# Nanobody mutants against NADPH-dependent 7-cyano-7-deazaguanine reductase

The target is a bacterial NADPH-dependent 7-cyano-7-deazaguanine reductase.

Target sequence: MVEAEGRRYPFASVEALTPEVLETFPFEYAGREALVEITTDEFTAVCPYSGLPDFGTLTVRYLPAGSCIELKSFKYYLTSFRNVGIYQEHAAPRILDDLVACCAPPWMEVVLDYRLRGGIHTVVTVSHGRR

Starting nanobody, numbered sequentially along the chain: QVQLQESGGGLVQPGGSLRLSCAASGFTFEAYRMSWVRQAPGEGREWVSSIHGGNGVAYYADSVKGRFTIARDNVKNTLYLLMDSLKSDDTAVYYCAKKGFGGPGYDEFDYWGQGTQVTVSS

Here is the predicted structure of the unmutated complex.
Amino acid sequence: MVEAEGRRYPFASVEALTPEVLETFPFEYAGREALVEITTDEFTAVCPYSGLPDFGTLTVRYLPAGSCIELKSFKYYLTSFRNVGIYQEHAAPRILDDLVACCAPPWMEVVLDYRLRGGIHTVVTVSHGRR
Amino acid sequence: QVQLQESGGGLVQPGGSLRLSCAASGFTFEAYRMSWVRQAPGEGREWVSSIHGGNGVAYYADSVKGRFTIARDNVKNTLYLLMDSLKSDDTAVYYCAKKGFGGPGYDEFDYWGQGTQVTVSS
Repeated sequence: MVEAEGRRYPFASVEALTPEVLETFPFEYAGREALVEITTDEFTAVCPYSGLPDFGTLTVRYLPAGSCIELKSFKYYLTSFRNVGIYQEHAAPRILDDLVACCAPPWMEVVLDYRLRGGIHTVVTVSHGRR
Repeated sequence: QVQLQESGGGLVQPGGSLRLSCAASGFTFEAYRMSWVRQAPGEGREWVSSIHGGNGVAYYADSVKGRFTIARDNVKNTLYLLMDSLKSDDTAVYYCAKKGFGGPGYDEFDYWGQGTQVTVSS
């Protein structure tokens, strides 16, 4: 057993997330079906058990109705997770809820594909609405 | 020609209530997050509250949480702030704000109105 296994790193609660920074802009092609896909491999949050970081690839796919997600604000929103303790199973549903609140899309899917942790690979897929 | 016009401010006693309104025009109101920002004398601007256009989910600064309520009417293009349990620390000019960013062309800038004065004094 190494000394590092007993170390606890502090982390914030989900109340430190900043969904209020999310911004939108008009989708100007009313009636046109467009599939928007946003991908980043830079997602990170904190495992509540160990206090160590989880890393993953986040993919958001949605059909805009009246609003599109503004990507700079979305990057700041995602960065707010970096010191927040959240289970792998909970991050994707939270991201979905926050994005749906800001742009009310007819359909949206969020996929978080995590790097291996302890020999286990977790992928979480959640969706809102009908495609 | 984004235009934002605040109204509803005034002088109130501590513990009183006010409702602020902001008439918006010149943009697709329902597509944007709208915010209230305040500035007390000699202070920087302080974010008060925001509301998304989507499901109407609202967010509040800790200093006003539980006392203020933000709302929007996307039919009338109007933003509201209901202020209850007012304190002297709430004395400020209140601004309705729209964030500008690079939509088509990415040249939009932050916009706010002339402000409306709220004074809480005994």

All structures and binding effects described here come from computation rather than measurement.

## Positions across the three CDRs

True or false: relative to the starting nanobody, G54L with K99H would favor binding to the target.

Prediction: False; the pair is expected to disfavor binding. Leucine adds bulk at a flexible CDR2 glycine, and histidine largely removes a positive charge from CDR3. Neither design can be placed reliably on the target, so contacts cannot explain the result. The start remains the running best.

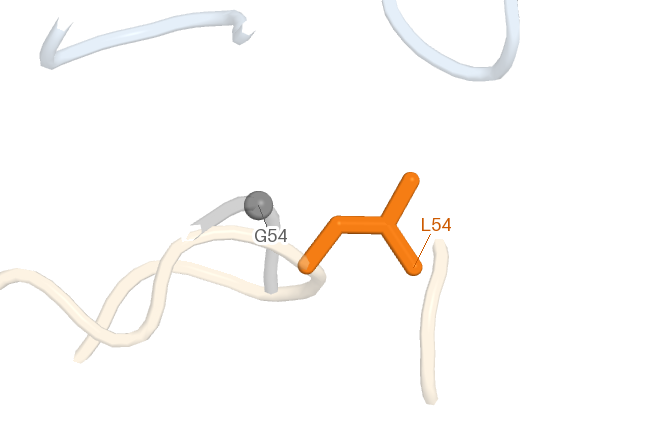
G54L, with the old binder laid onto the new pose, the old residue gray and the new orange; target residues, elsewhere blue, are too distant to be drawn. Dashes in these pictures mark polar contacts in a single prediction; the text follows the consensus of the predictions, so the two can differ.

Characterize the effect of Y32T with Y59K on binding to the target.

Prediction: Unfavorable; modelled binding suffers. The mutant gives up aromatic rings in CDR1 and CDR2 for a small polar side chain and a charged one. Its position on the target is still uncertain, and neither mutation is kept.

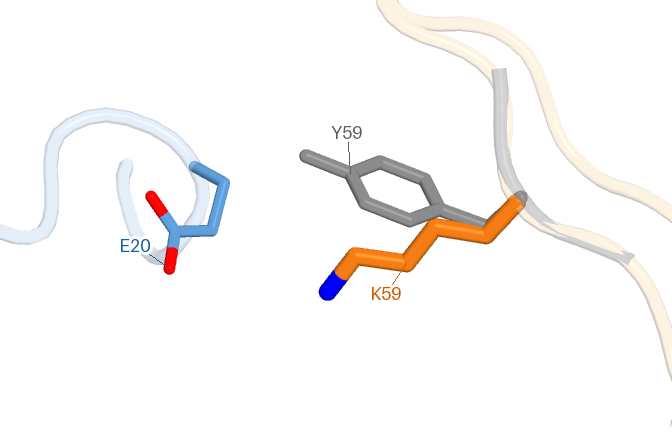
Y59K and target E20, with the old binder laid onto the new pose.

Predict the consequence of R33W with N55W for target engagement.

Prediction: Probably weaker engagement. Tryptophans in CDR1 and CDR2 offer plenty of surface to bury, but no dependable binding arrangement emerges, leaving no contacts to interpret. The start is still the running best.

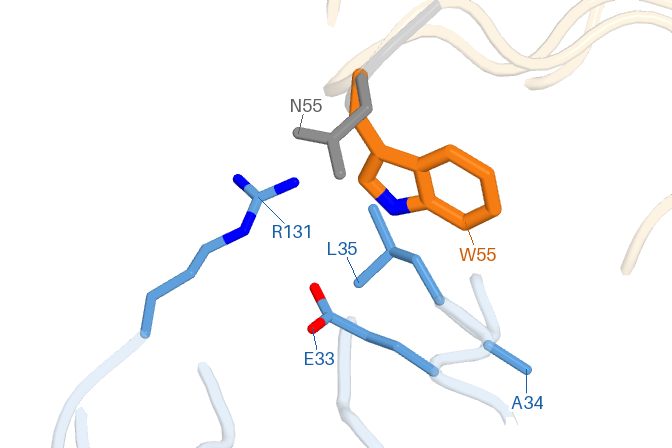
N55W and target E33, A34, L35 and R131, with the old binder laid onto the new pose.

I need a binder at least as good as the running best. Does the mutant with N55M and K99R clear that bar?

Prediction: Yes, and it surpasses it in computed binding. The nanobody now settles into a defined position. In CDR2, M55 lies against target V100 and A101 and forms a backbone-to-backbone hydrogen bond with A101. In CDR3, R99 rests on target E23 and makes a salt bridge with it.

Methionine plausibly suits the nonpolar helical patch, and arginine may reach the glutamate better than lysine, but their contributions cannot be separated. This mutant becomes the running best.

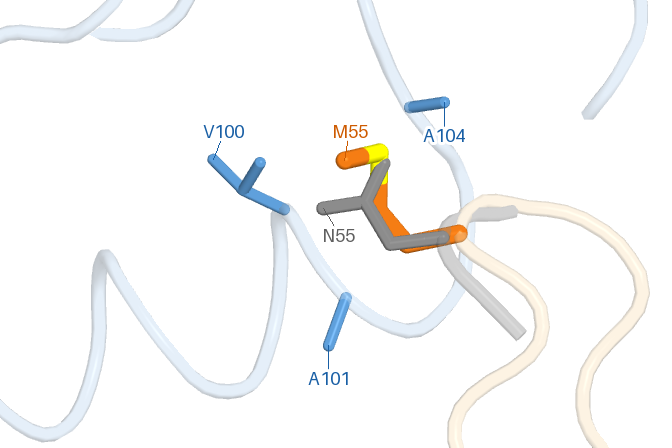
N55M with target V100, A101 and A104.

Classify the effect of G56Y on binding to the target as increased, decreased, or unchanged.

Prediction: Essentially unchanged in the model. Glycine and tyrosine at this CDR2 position both only graze target A101, so the ring apparently finds nothing more to hold. The running best keeps G56.

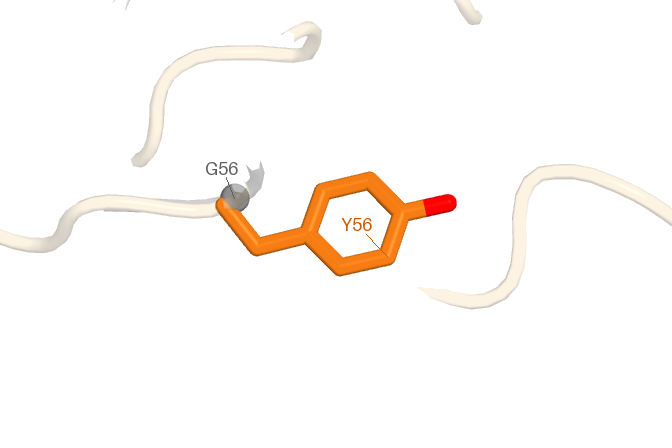
G56Y, with no target residue near enough to be drawn.

True or false: relative to the running best, H52V with R99H would favor binding to the target.

Prediction: False; the pair is expected to disfavor binding strongly. In the running best, CDR2 residue H52 sits against target L22 and C102, while R99 pairs with target E23. The mutant has no reliable placement. A shorter, mostly neutral histidine is probably a poor substitute in the salt bridge, though valine may also do harm. Both are discarded.

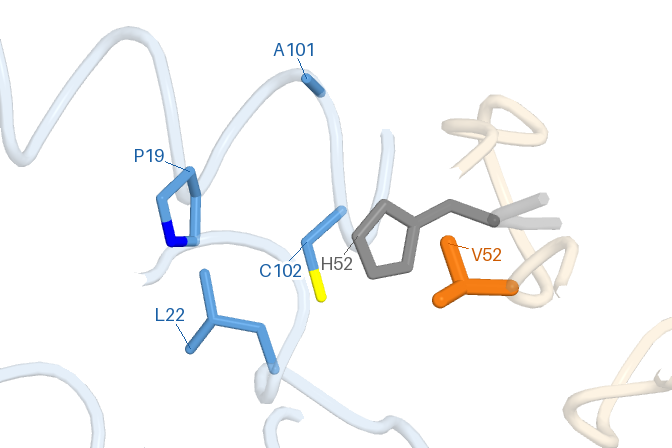
H52V with target P19, L22, A101 and C102.

## CDR1 and the neighboring loops

Characterize the effect of Y32A with G103D on binding to the target.

Prediction: Very unfavorable; computed binding suffers greatly. Y32 in CDR1 normally leans on target strand residues F25 and P26, and G103 in CDR3 brushes target K72. With the mutations, the complex becomes uncertain. Losing the ring, losing glycine's flexibility or both could be responsible, despite the nearby lysine that might attract an aspartate. The running best stands.

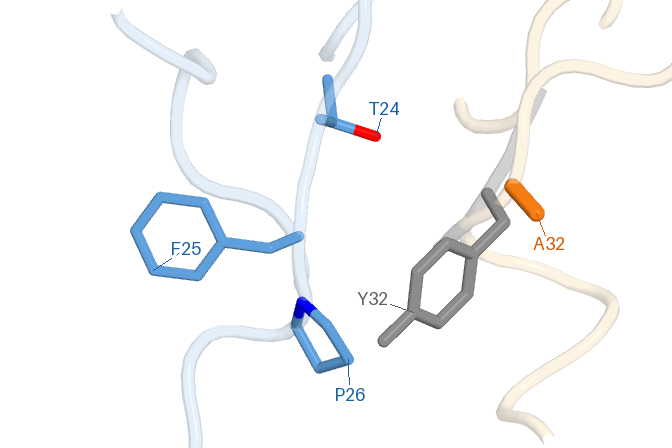
Y32A with target T24, F25 and P26.

Predict the consequence of M55N with D110A for target engagement.

Prediction: Probably weaker engagement. A polar asparagine replaces the methionine that covers target V100 and A101, and the nanobody no longer docks convincingly. D110 in CDR3 has no consistent target contact, which points toward position 55, although D110A could act through loop shape. Neither is kept.

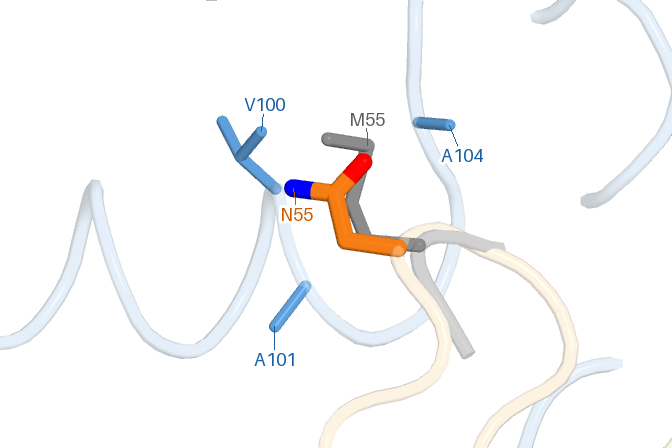
M55N with target V100, A101 and A104.

I need a binder at least as good as the running best. Does the mutant with Y32L and R33Q clear that bar?

Prediction: No, its modelled binding falls far short. R33 in CDR1 donates hydrogen bonds to the backbone of target E20 and V21 and forms a salt bridge with target E23. Glutamine lacks that charge, and leucine lacks the flat ring that meets target F25 and P26. Either loss could explain why this mutant finds no clear position, and it is set aside.

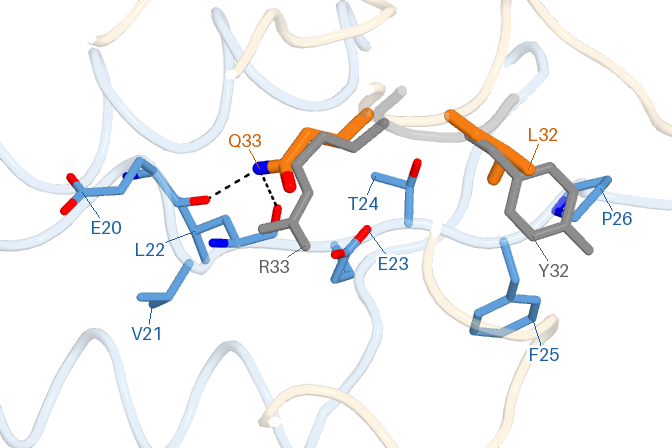
R33Q and Y32L with target residues E20 through P26.

Classify the effect of R33K on binding to the target as increased, decreased, or unchanged.

Prediction: Greatly increased in the model. Lysine preserves the salt bridge with target E23, while the hydrogen bonds to the target backbone shift from E20 and V21 to E20 and L22. Its compact ammonium group may fit among these oxygens better than arginine's broad guanidinium group. As the only mutation, R33K earns the credit, and it joins M55 and R99 in the running best.

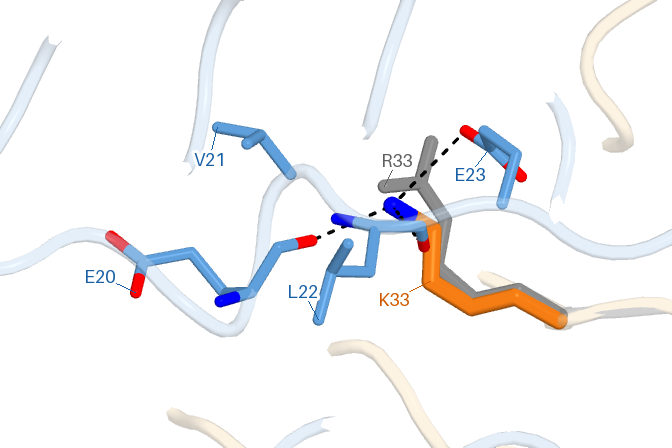
R33K with target E20, V21, L22 and E23.

## In and around CDR2

True or false: relative to the running best, H52W with V57W would favor binding to the target.

Prediction: False; the pair is expected to disfavor binding strongly. Both CDR2 positions gain contacts. W52 retains target L22 and C102, reaches E20 and hydrogen-bonds to the L22 backbone, while W57 touches target P19 as well as A101.

Elsewhere, however, binder Y32 loses target F25, and binder G54 loses its backbone hydrogen bond with target C102. The large rings may push the surrounding interface out of register. Neither is kept.

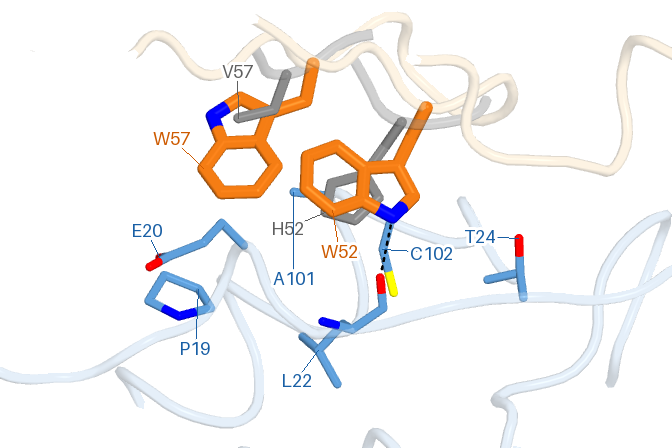
H52W and V57W with target P19, E20, L22, T24, A101 and C102.

Characterize the effect of A31I with H52I on binding to the target.

Prediction: Very unfavorable; computed binding drops sharply. In the running best, A31 of CDR1 fits against target P26 and hydrogen-bonds through its backbone to target T24, while H52 meets target L22 and C102. The mutant cannot be placed with confidence. Branched isoleucine might crowd the first site or fit the second poorly, and both mutations are dropped.

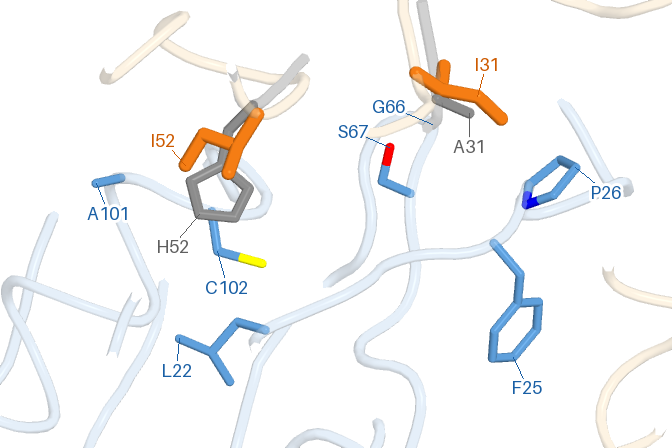
A31I and H52I with target L22, F25, P26, G66, S67, A101 and C102.

Predict the consequence of G53I for target engagement.

Prediction: Probably much weaker engagement. G53 only skims target C102, and isoleucine makes no lasting contact. The damage appears in its CDR2 neighbors: H52 loses target L22, and G54 and M55 lose their backbone hydrogen bonds to target C102 and A101, respectively. Glycine probably permits a loop shape that isoleucine cannot adopt, and it stays in the running best.

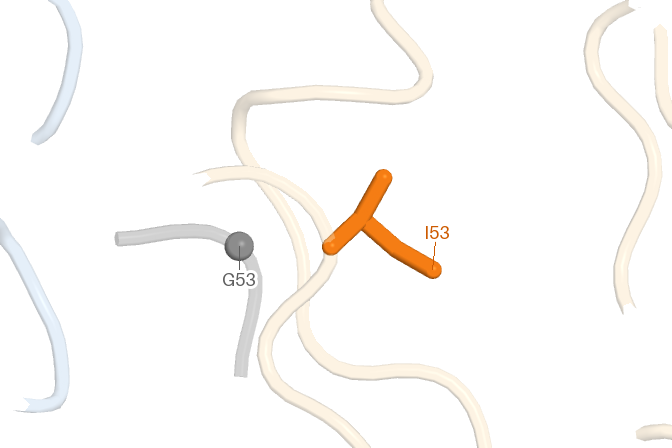
G53I, with no target residue near enough to be drawn.

I need a binder at least as good as the running best. Does the mutant with Y32M and F101Y clear that bar?

Prediction: No, its expected binding falls short. Where Y32 lies against target F25 and P26, methionine only grazes them and T24. In CDR3, F101 contacts target F25 and E70, whereas tyrosine holds no steady contact. The loss plausibly reflects poorer cover of target F25 from both loops. The running best is retained.

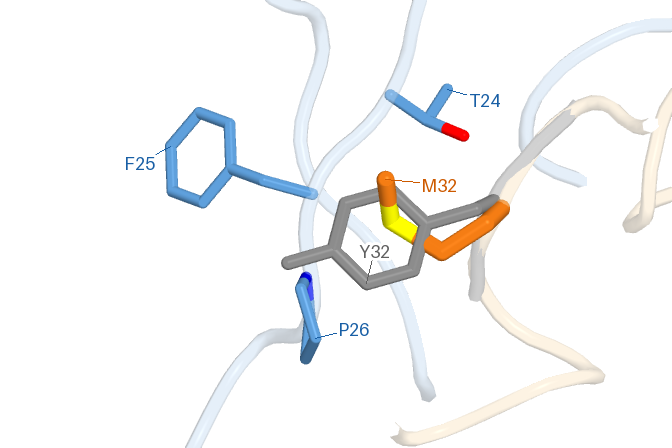
Y32M with target T24, F25 and P26.

Classify the effect of Y32N with H52F on binding to the target as increased, decreased, or unchanged.

Prediction: Greatly decreased in the model. N32 gives up target F25 and P26 and merely brushes T24. F52 still meets target L22 and C102, but binder G54 and M55 lose their backbone hydrogen bonds to the target helix. Lost CDR1 packing and a displaced CDR2 may both contribute. Neither mutation is carried forward.

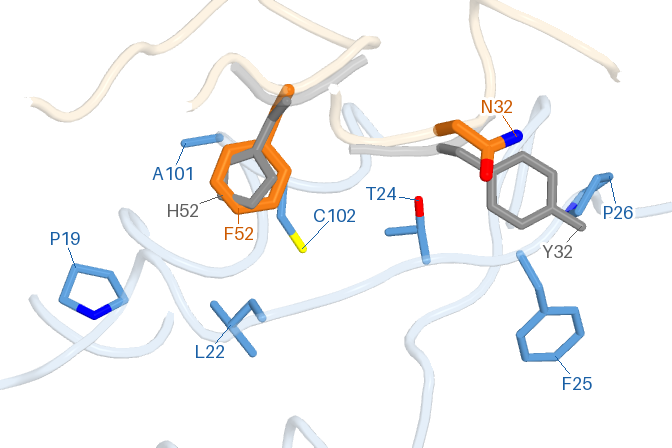
H52F and Y32N with target P19, L22, T24, F25, P26, A101 and C102.

True or false: relative to the running best, H52L would favor binding to the target.

Prediction: False; it is expected to disfavor binding strongly. Leucine keeps target C102 but exchanges L22 for A101. This mutant isolates position 52 and suggests that hydrophobicity alone is insufficient there. Histidine's small, flat, polar ring may be the better fit, consistent with the poor showing of mutants carrying valine, isoleucine, phenylalanine or tryptophan. H52 stays.

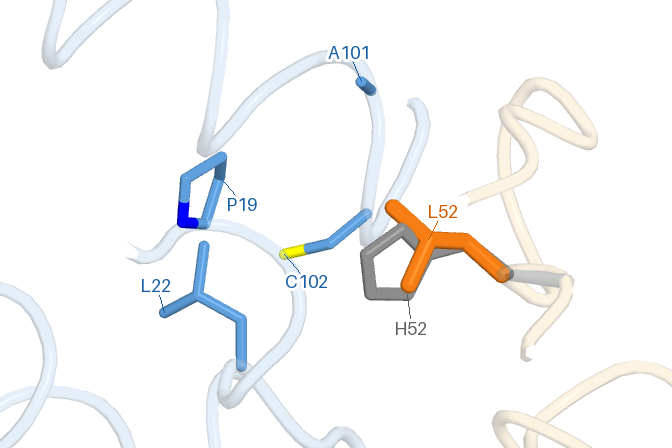
H52L with target P19, L22, A101 and C102.

Characterize the effect of M55T with G56S on binding to the target.

Prediction: Favorable; modelled binding improves. Like M55 in the running best, T55 touches target A101 and A104 and hydrogen-bonds to the A101 backbone. S56 lacks even glycine's glancing contact with target A101. Farther away, binder G102 gains a backbone hydrogen bond to target E70, and binder P104 settles against target Y76.

Meanwhile, binder G54 loses its hydrogen bond to target C102, and binder R99 its salt bridge to target E23. The nanobody may shift to seat CDR3 better, though neither mutation can be credited alone. Both enter the running best.

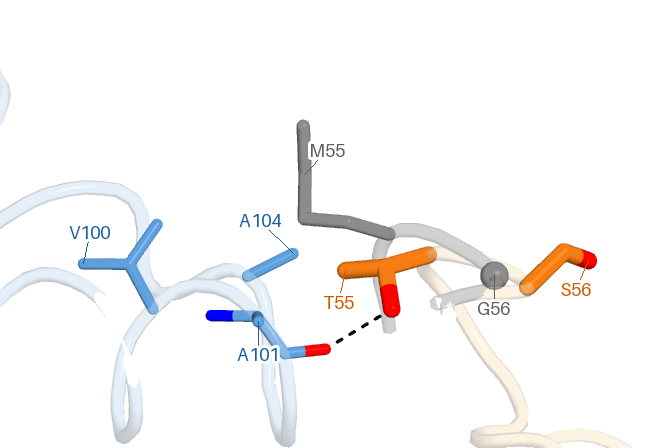
M55T and G56S with target V100, A101 and A104.

## The whole interface

The best design overall carries R33K, N55T, G56S and K99R. Its complex is confidently modelled, and its predicted binding is far better than that of the start.

Its sequence: QVQLQESGGGLVQPGGSLRLSCAASGFTFEAYKMSWVRQAPGEGREWVSSIHGGTSVAYYADSVKGRFTIARDNVKNTLYLLMDSLKSDDTAVYYCAKRGFGGPGYDEFDYWGQGTQVTVSS

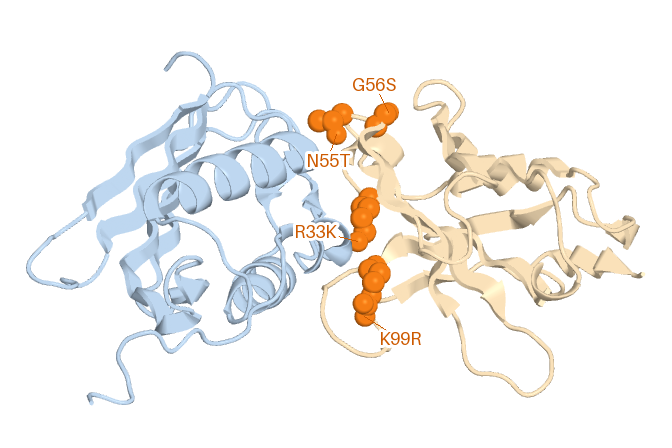
The whole final complex, with the target pale blue, the binder pale orange and the side chains that differ from the start as orange spheres.

The predictions favor a binder that follows the target from P19 to P26. The clearest preference is lysine at binder position 33, pairing with target E23 and nearby backbone oxygens. Beside it, a small A31 and an aromatic Y32 cover the target strand, while framework W47 and CDR2 Y59 meet target E20.

In CDR2, they favor histidine at 52 against target L22 and C102, and glycine at 53. Position 55 does well with some nonpolar surface and a hydrogen bond to target A101, best as threonine alongside S56. In CDR3, the favored design sets R99 against target E23, F101 and G102 against E70, and P104 against Y76, although none of these is tested alone.

The predictions argue against replacing H52 or adding bulk at G53. With less certainty, because the mutations come in pairs, they also discourage removing the Y32 ring or the positive charges at 33 and 99. Larger side chains that add local contacts are not favored when the neighboring loops lose their fit.